Shaping a minibinder against a Kitasatospora carrier domain

The starting design is a 74-residue minibinder that rests its second and third helices against a carrier domain-containing protein from Kitasatospora.

Starting design: PNEIEKLLEKIKKIAKKHGLEGLFKIVIKEILKKLDDGEENEEALEEILEDLEEFADKLEKYIRRREKKKKKNN

Target: MPESALPAAELPTTALPAAELPAVEPVAPEPVDPEPVDPEPVDPGVRERIRRGVEEVLPRVLGVQLADIPANACFFDDYGLTSSGIVDLVLDIEETLAIQVDVEHLVIDDIRTVDSLTDYVVGHHVDED

A model of the two together, with the target as the first chain:
Amino acid sequence: MPESALPAAELPTTALPAAELPAVEPVAPEPVDPEPVDPEPVDPGVRERIRRGVEEVLPRVLGVQLADIPANACFFDDYGLTSSGIVDLVLDIEETLAIQVDVEHLVIDDIRTVDSLTDYVVGHHVDED
Amino acid sequence: PNEIEKLLEKIKKIAKKHGLEGLFKIVIKEILKKLDDGEENEEALEEILEDLEEFADKLEKYIRRREKKKKKNN
């Protein structure tokens, strides 16, 4: 009898007792419905809302369709974001999301792409409630 | 021209007063890029002046919007 029945994949193979090194890195259930309310962390639902707001604003500011804006495209090099467009971008984001964005520490790297802009707003916003 | 320098100084003071220096630095760098292209003529200077005036107007609008929001929270 071949003993090939043993290689049945044990899905949870986090060999914790093996070396303390294999920390469970793949926390796939991060987007869990029951989010623990904690005054410090950024809610993943908030980040998604902010990203959608940014994506709603960008086509108007850049003059292109959202489908034509890859998440890693540089707004300045690839789409010619203008100096006045920067102000419009910040204003429209604040209006669309009903937030205030702290721009005191804003640098150009924060507004290069959809991902960087979203991350900046997540870390630097105040809801208008 | 002297008008550009005056407007730059005015906008800089407004931005400093309201904690907007980060935004100011980014926008001014983009506006002045026209000079880095080596096209320093009257048309380029006029475009820069127009862009600075537009920026000043939008900056004032941005500040007013924020001041209205603060009053509602008071």
């Amino acid at each position: 009898m071949p003993e090939s029945a043993l290689p049945a994949a044990e899905l949870p193979t986090t060999a914790l007792p093996a070396a303390e090194l294999p920390a469970v890195e793949p926390v796939a259930p991060e987007p869990v419905d029951p989010e623990p309310v904690d005054p410090e962390p950024v809610d993943p639902g908030v980040r998604e809302r902010i990203r959608r707001g940014v994506e709603e604003v960008l086509p108007r500011v850049l003059g292109v369709q959202l489908a034509d804006i890859p998440a890693n495209a540089c707004f300045f090099d690839d789409y010619g974001l203008t100096s006045s467009g920067i102000v419009d971008l910040v204003l429209d984001i604040e209006e669309t999301l009903a937030i205030q964005v702290d721009v005191e520490h804003l640098v150009i790297d924060d507004i290069r792409t959809v991902d960087s802009l979203t991350d900046y707003v997540v870390g630097h916003h105040v809801d208008e409630d | 021209p002297n008008e550009i320098e005056k407007l730059l100084e005015k906008i800089k003071k407004i931005a400093k007063k309201h904690g907007l220096e980060g935004l100011f630095k980014i926008v001014i760098k983009e506006i002045l890029k026209k000079l880095d292209d080596g096209e320093e003529n009257e048309e380029a200077l006029e475009e820069i002046l127009e862009d600075l005036e537009e920026f000043a107007d939008k900056l004032e609008k941005y500040i007013r919007r924020r001041e209205k929001k603060k009053k509602k929270n008071n």

The binder's second helix lays nonpolar side chains on target I86, V103 and I108. Its third follows target V87 and L91, with positive charges meeting the acidic target residues D88, E94 and E95. Every structure and binding verdict here comes from computation, not measurement. Each round alters the parent, the best design so far.

Binder L23 rests on target V103, while R66 pairs with target E94 and hydrogen-bonds to the target's V101 backbone. Does L23N+R66K favour binding or disfavour it? The prediction strongly disfavours it. No reliable pose emerges, so lost nonpolar packing and lost arginine bonds both remain possible causes.

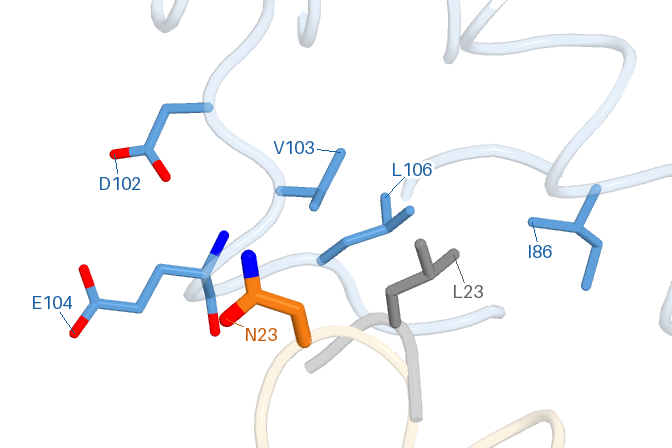
L23N is shown near target I86, V103 and L106, with the old side chain gray, the new one orange and target residues blue. Throughout, dashed lines are the polar contacts of just the one model drawn; the discussion ignores those that don't recur across predictions.

Binder E9, in the first helix, has no lasting target contact. Would E9K be a step backward? No, the prediction is more like standing still, and the parent stays. Lysine finds no partner either.

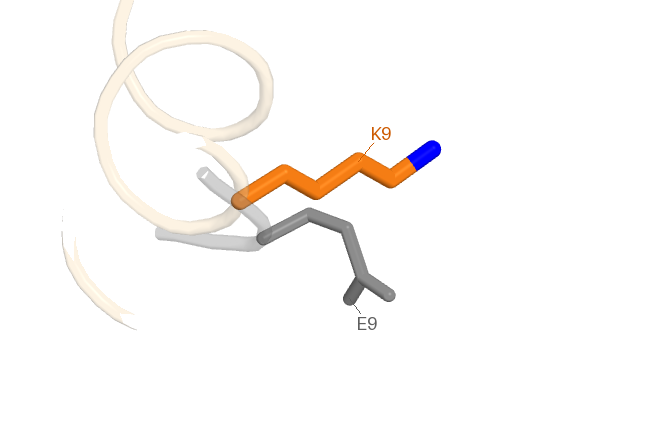
E9K has no target residue near enough to draw.

Binder R65 lies against target L91 and forms a salt bridge with target E95. How does predicted affinity respond to R65Y? It rises, and this becomes the parent. Tyrosine keeps both neighbours, while binder L23 and Y62 gain contact with target V87. A ring against leucine may be worth more than the bridge.

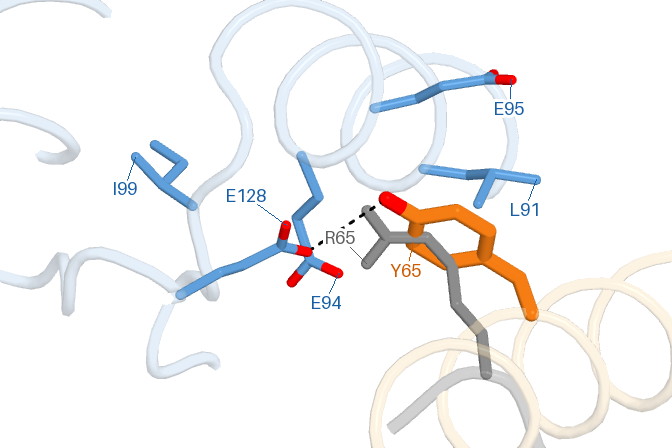
R65Y appears beside target L91, E94 and E95.

Binder K10 is off the interface, and loop residue L20 grazes target V103. Suppose K10Y+L20V goes in: what happens to binding? Predicted binding increases, and both changes are kept. V20 settles onto target V103 while Y10 stays unengaged, which suggests a better loop fit, though neither change is tested alone.

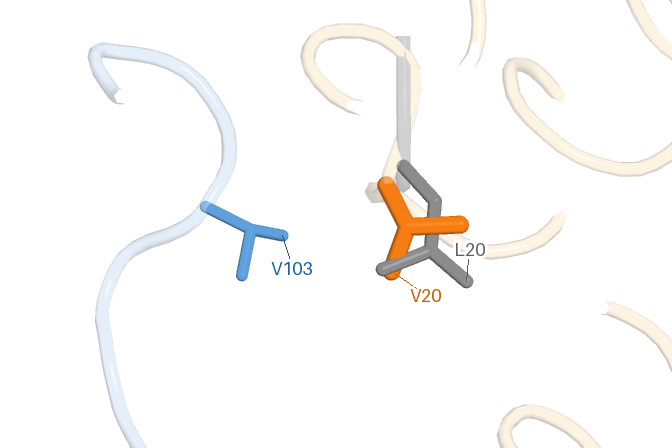
L20V is shown with target V103.

Binder K25, in the second helix, has no steady target partner. Were the binder to carry K25R, how would it fare? Likely on par with the parent, which stays. Arginine reaches the target's E104 backbone, but this hydrogen bond brings no clear predicted gain.

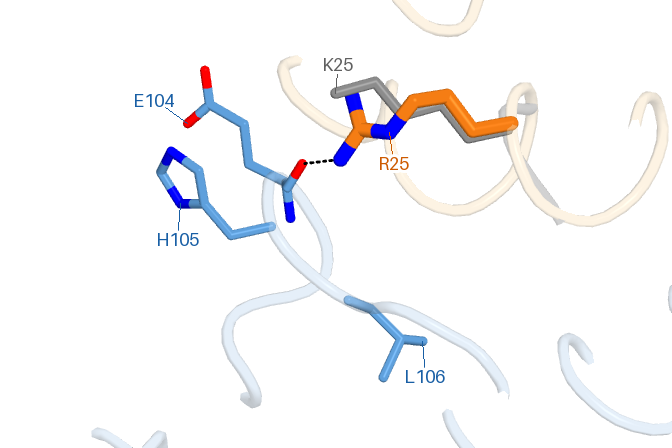
K25R appears near target E104, H105 and L106, with the old binder laid onto the new pose.

Binder E9 is clear of the target, while G19 in the loop brushes target V103 and E104. Is E9K+G19K an upgrade? No, a predicted downgrade. K19 only skims target E104, and binder E30 loses its hydrogen bonds to target S83. Since E9K alone seemed neutral, the loop may need glycine's flexibility.

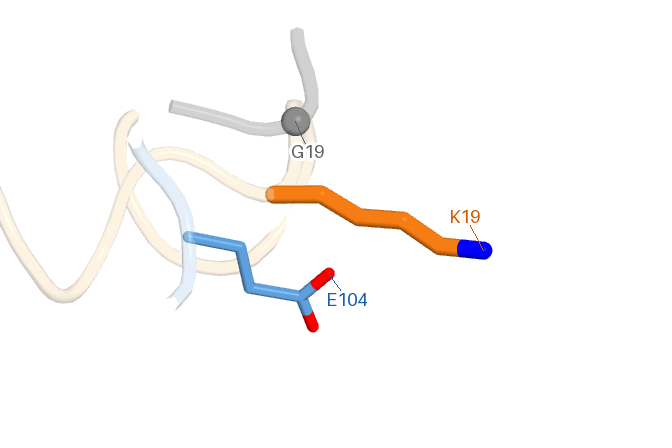
G19K is shown with target E104.

Binder V20 touches target V103, and E30 bonds to target S83. Binder R66 and K69 both pair with target E94, and K69 also with target E128. Does V20Y+E30Q+R66D+K69R favour binding or disfavour it? It heavily disfavours predicted binding. Y20 and Q30 keep their partners, but D66 disengages and R69 loses target E128. A negative charge near target E94 is a plausible culprit, though not an isolated one.

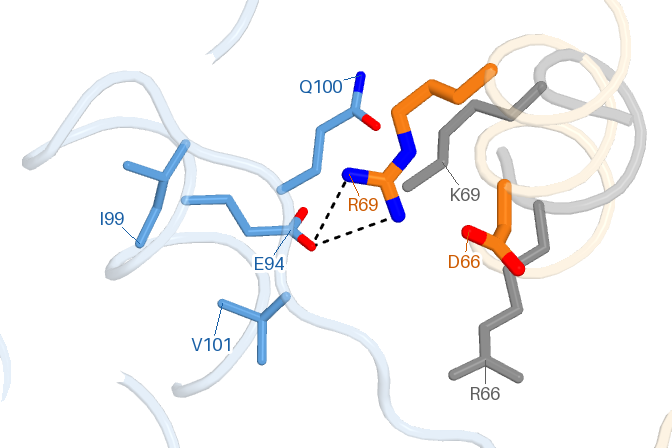
K69R+R66D appears near target E94, Q100 and V101, with the old binder laid onto the new pose.

Binder K6, E9, E21 and E67 all lack steady target contacts. Would K6Q+E9K+E21M+E67L be a step backward? No, a predicted step forward, and all four carry over. M21 lies against target E104, and the binder backbone from 20 to 22 gains hydrogen bonds with target V103 and E104. Removing a negative charge near that glutamate may help, although the other changes could contribute.

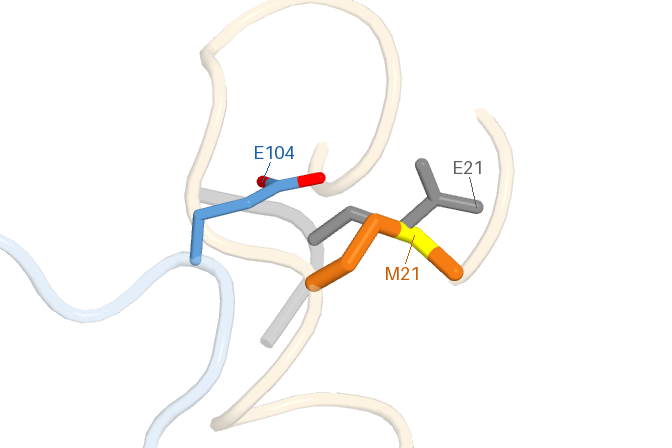
E21M is shown beside target E104.

Binder D51 grazes target S84, while K58 contacts target S84 and V87 and pairs with target D88. What does D51E+K58R do to predicted affinity? It falls sharply. R58 keeps the same partners and E51 skims target S83, so local contacts explain little. Binder L23 loses target V87 and V103, hinting at a shifted fit.

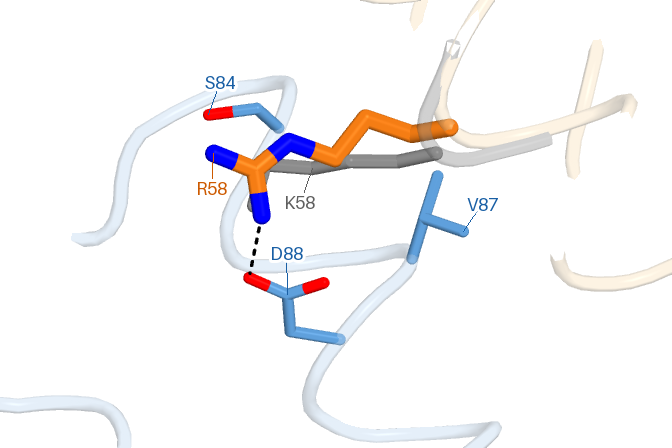
K58R appears among target S84, V87 and D88.

Binder H18 makes no lasting contact, and G19 lightly touches target V103 and E104. What happens to binding with H18Y+G19K? It is predicted to decrease. Y18 stays unengaged and K19 meets target E104, but binder M21 and L23 lose packing, perhaps because the loop rearranges.

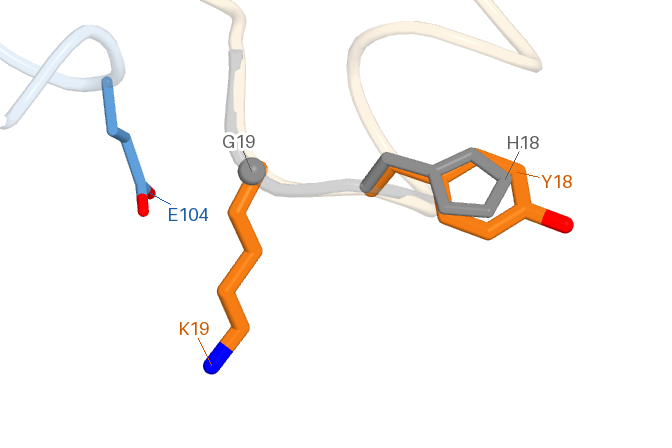
G19K+H18Y is shown near target E104.

Binder I26 nestles among target S83, I86, L106 and I108, and D51 grazes target S84. Binder K61 touches target L91, while Y62 covers target V87, V90 and L91 and hydrogen-bonds to target E94. How would a binder carrying I26Y+D51E+K61E+Y62F fare? Likely far worse than the parent. Y26 loses target L106, E61 sits near the like-charged target D88, and F62 lacks the hydroxyl that bonded to target E94. Any of these could matter.

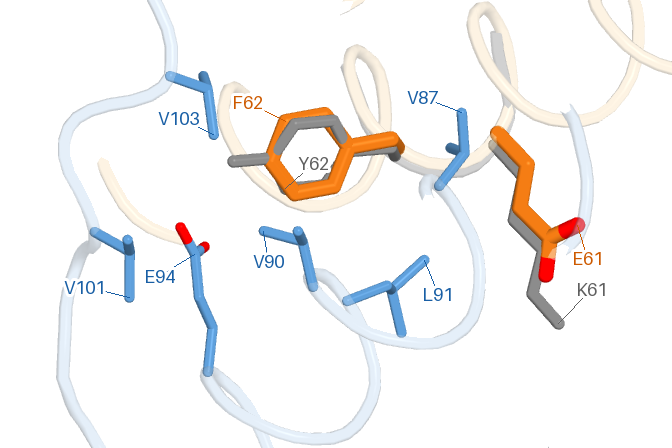
Y62F+K61E appears against target V87, V90, L91 and E94.

Binder L23 touches target V87 and V103, E30 bonds to target S83, and K61 and Y62 share target L91. Is L23E+E30M+K61E+Y62M an upgrade? No, a severe predicted downgrade. With no trustworthy pose, the cause is uncertain, but a charge at the nonpolar site of binder L23 is probably costly.

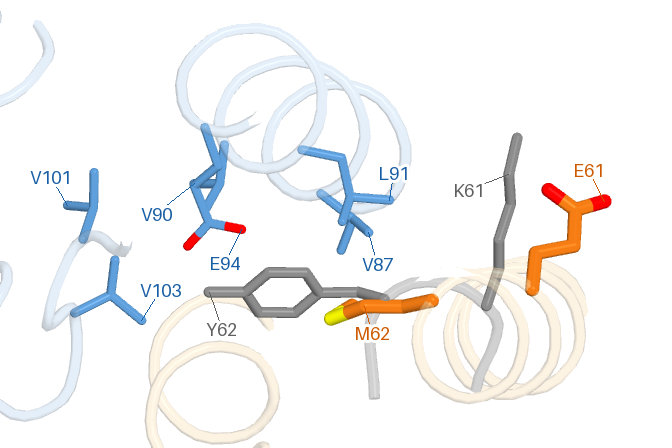
Y62M+K61E is shown near target V87, V90, L91 and E94.

Binder I26 contacts target S83, I86, L106 and I108, whereas K70 is free. Does I26L+K70S favour binding or disfavour it? The prediction disfavours it. L26 trades target S83 for V107, S70 stays free, and binder G22 loses its bonds to the target backbone. Isoleucine's shape may fit better, though K70S cannot be excluded.

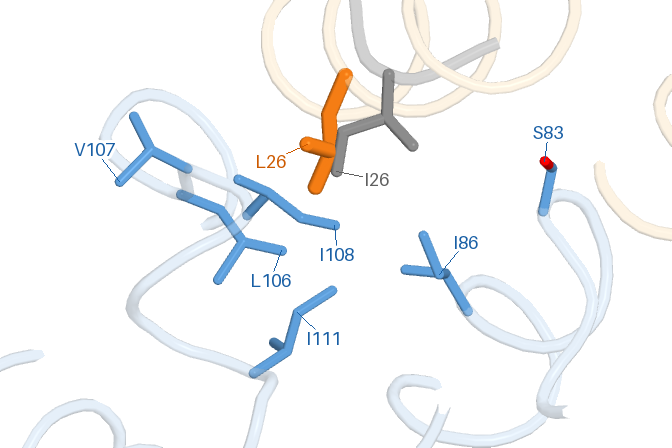
I26L appears among target I86, L106, V107 and I108.

Binder K25 still lacks a steady partner in the present parent. Would K25R be a step backward here? No, predicted binding stands about still, and the change is not kept. Arginine again bonds to the target's E104 backbone, perhaps merely replacing a bond to water.

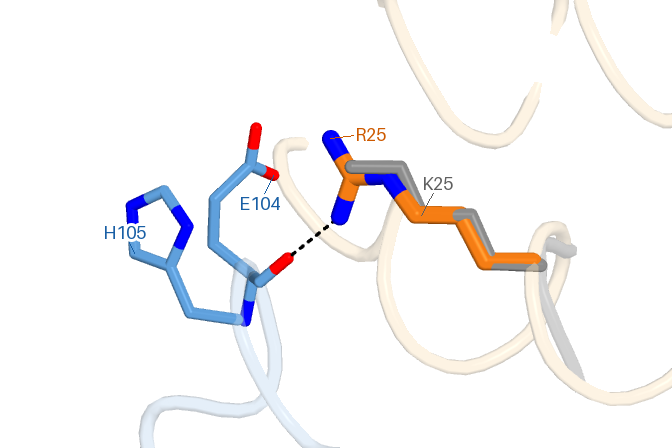
K25R is shown near target E104 and H105.

Binder I26 sits by target I86 and L106, E54 by target S84, F55 by target S83 and V87, and Y65 by target L91 and E95. How does predicted affinity respond to I26M+E54D+F55Y+Y65R? It drops steeply. All four new residues touch the target, and R65 bridges to target E94, E95 and E128, so the contacts offer no clear explanation. Undoing the earlier tyrosine gain may be part of it.

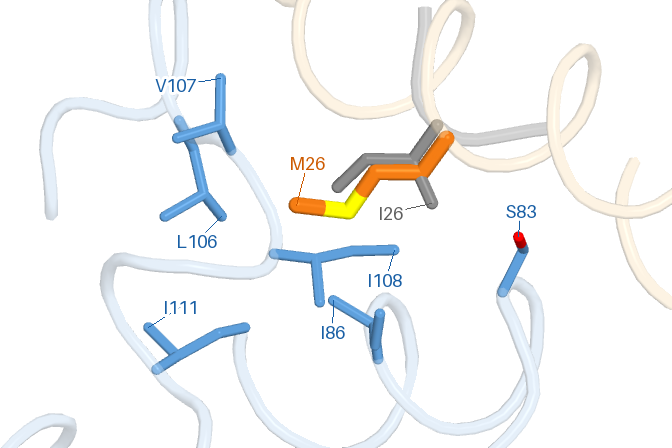
I26M appears among target S83, I86, L106 and I108.

Binder G19 just reaches target V103 and E104. What happens to binding with G19K alone? Predicted binding decreases. Lysine lies against target E104, but binder M21 loses its hold there and L23 leaves target V87. This isolates the cost, and suggests that glycine lets its neighbours seat properly.

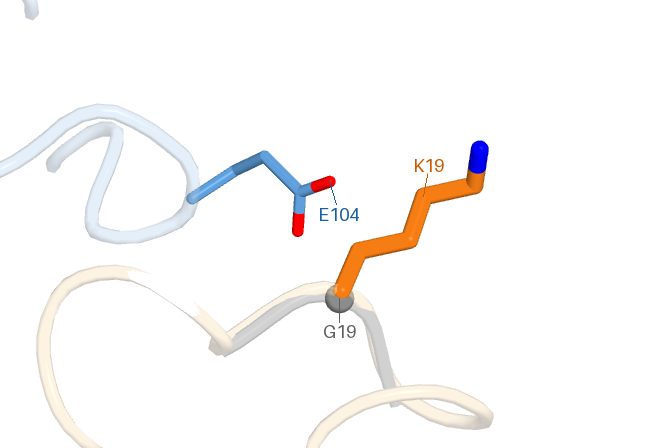
G19K is shown beside target E104.

Binder F55 presses on target S83 and V87, and its backbone bonds to target S84. Were the binder to carry F55L, how would it fare? Likely much worse than the parent. Leucine scarcely reaches target V87, and binder L23 and I26 lose some contacts. The larger ring probably helps seat both helices.

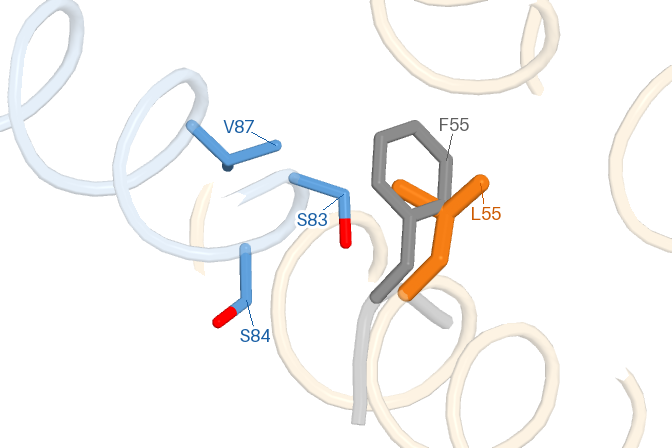
F55L appears beside target S83, S84 and V87.

The best design carries K6Q+E9K+K10Y+L20V+E21M+R65Y+E67L and is predicted to bind far better than the start.

Final design: PNEIEQLLKYIKKIAKKHGVMGLFKIVIKEILKKLDDGEENEEALEEILEDLEEFADKLEKYIRYRLKKKKKNN

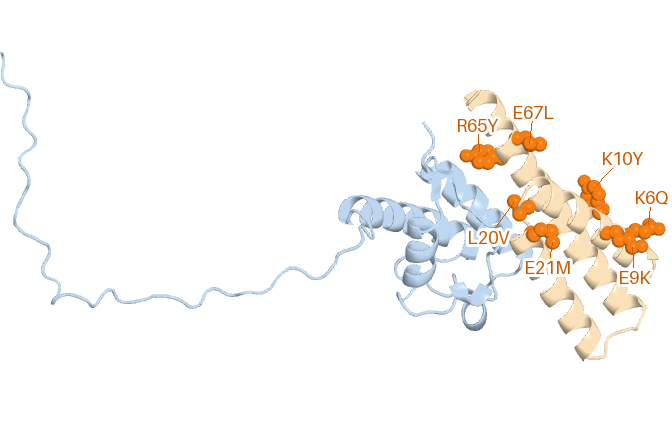
The final complex shows the target in pale blue and the binder in pale orange, with side chains that differ from the start as orange spheres.

For this target, the predictions favour a nonpolar centre: binder L23 and I26 against target I86, V103, L106 and I108, and aromatic F55, Y62 and Y65 along the target helix bearing V87 and L91. They also favour glycine at binder 19, followed by V20, M21 and G22, whose backbone bonds to the target's V103 and E104. Around this centre, binder E30 hydrogen-bonds to target S83, K58 and K69 meet the target's acids, and R66 holds the target's V101 backbone.

Single changes support G19, F55 and Y65 most directly, while the rest draws on contacts and grouped changes. The predictions argue against lysine at binder 19 or leucine at 55 and, less certainly, against polar residues at 23, replacements for I26, and acids at 61 or 66. An added hydrogen bond or salt bridge does not by itself promise better predicted binding.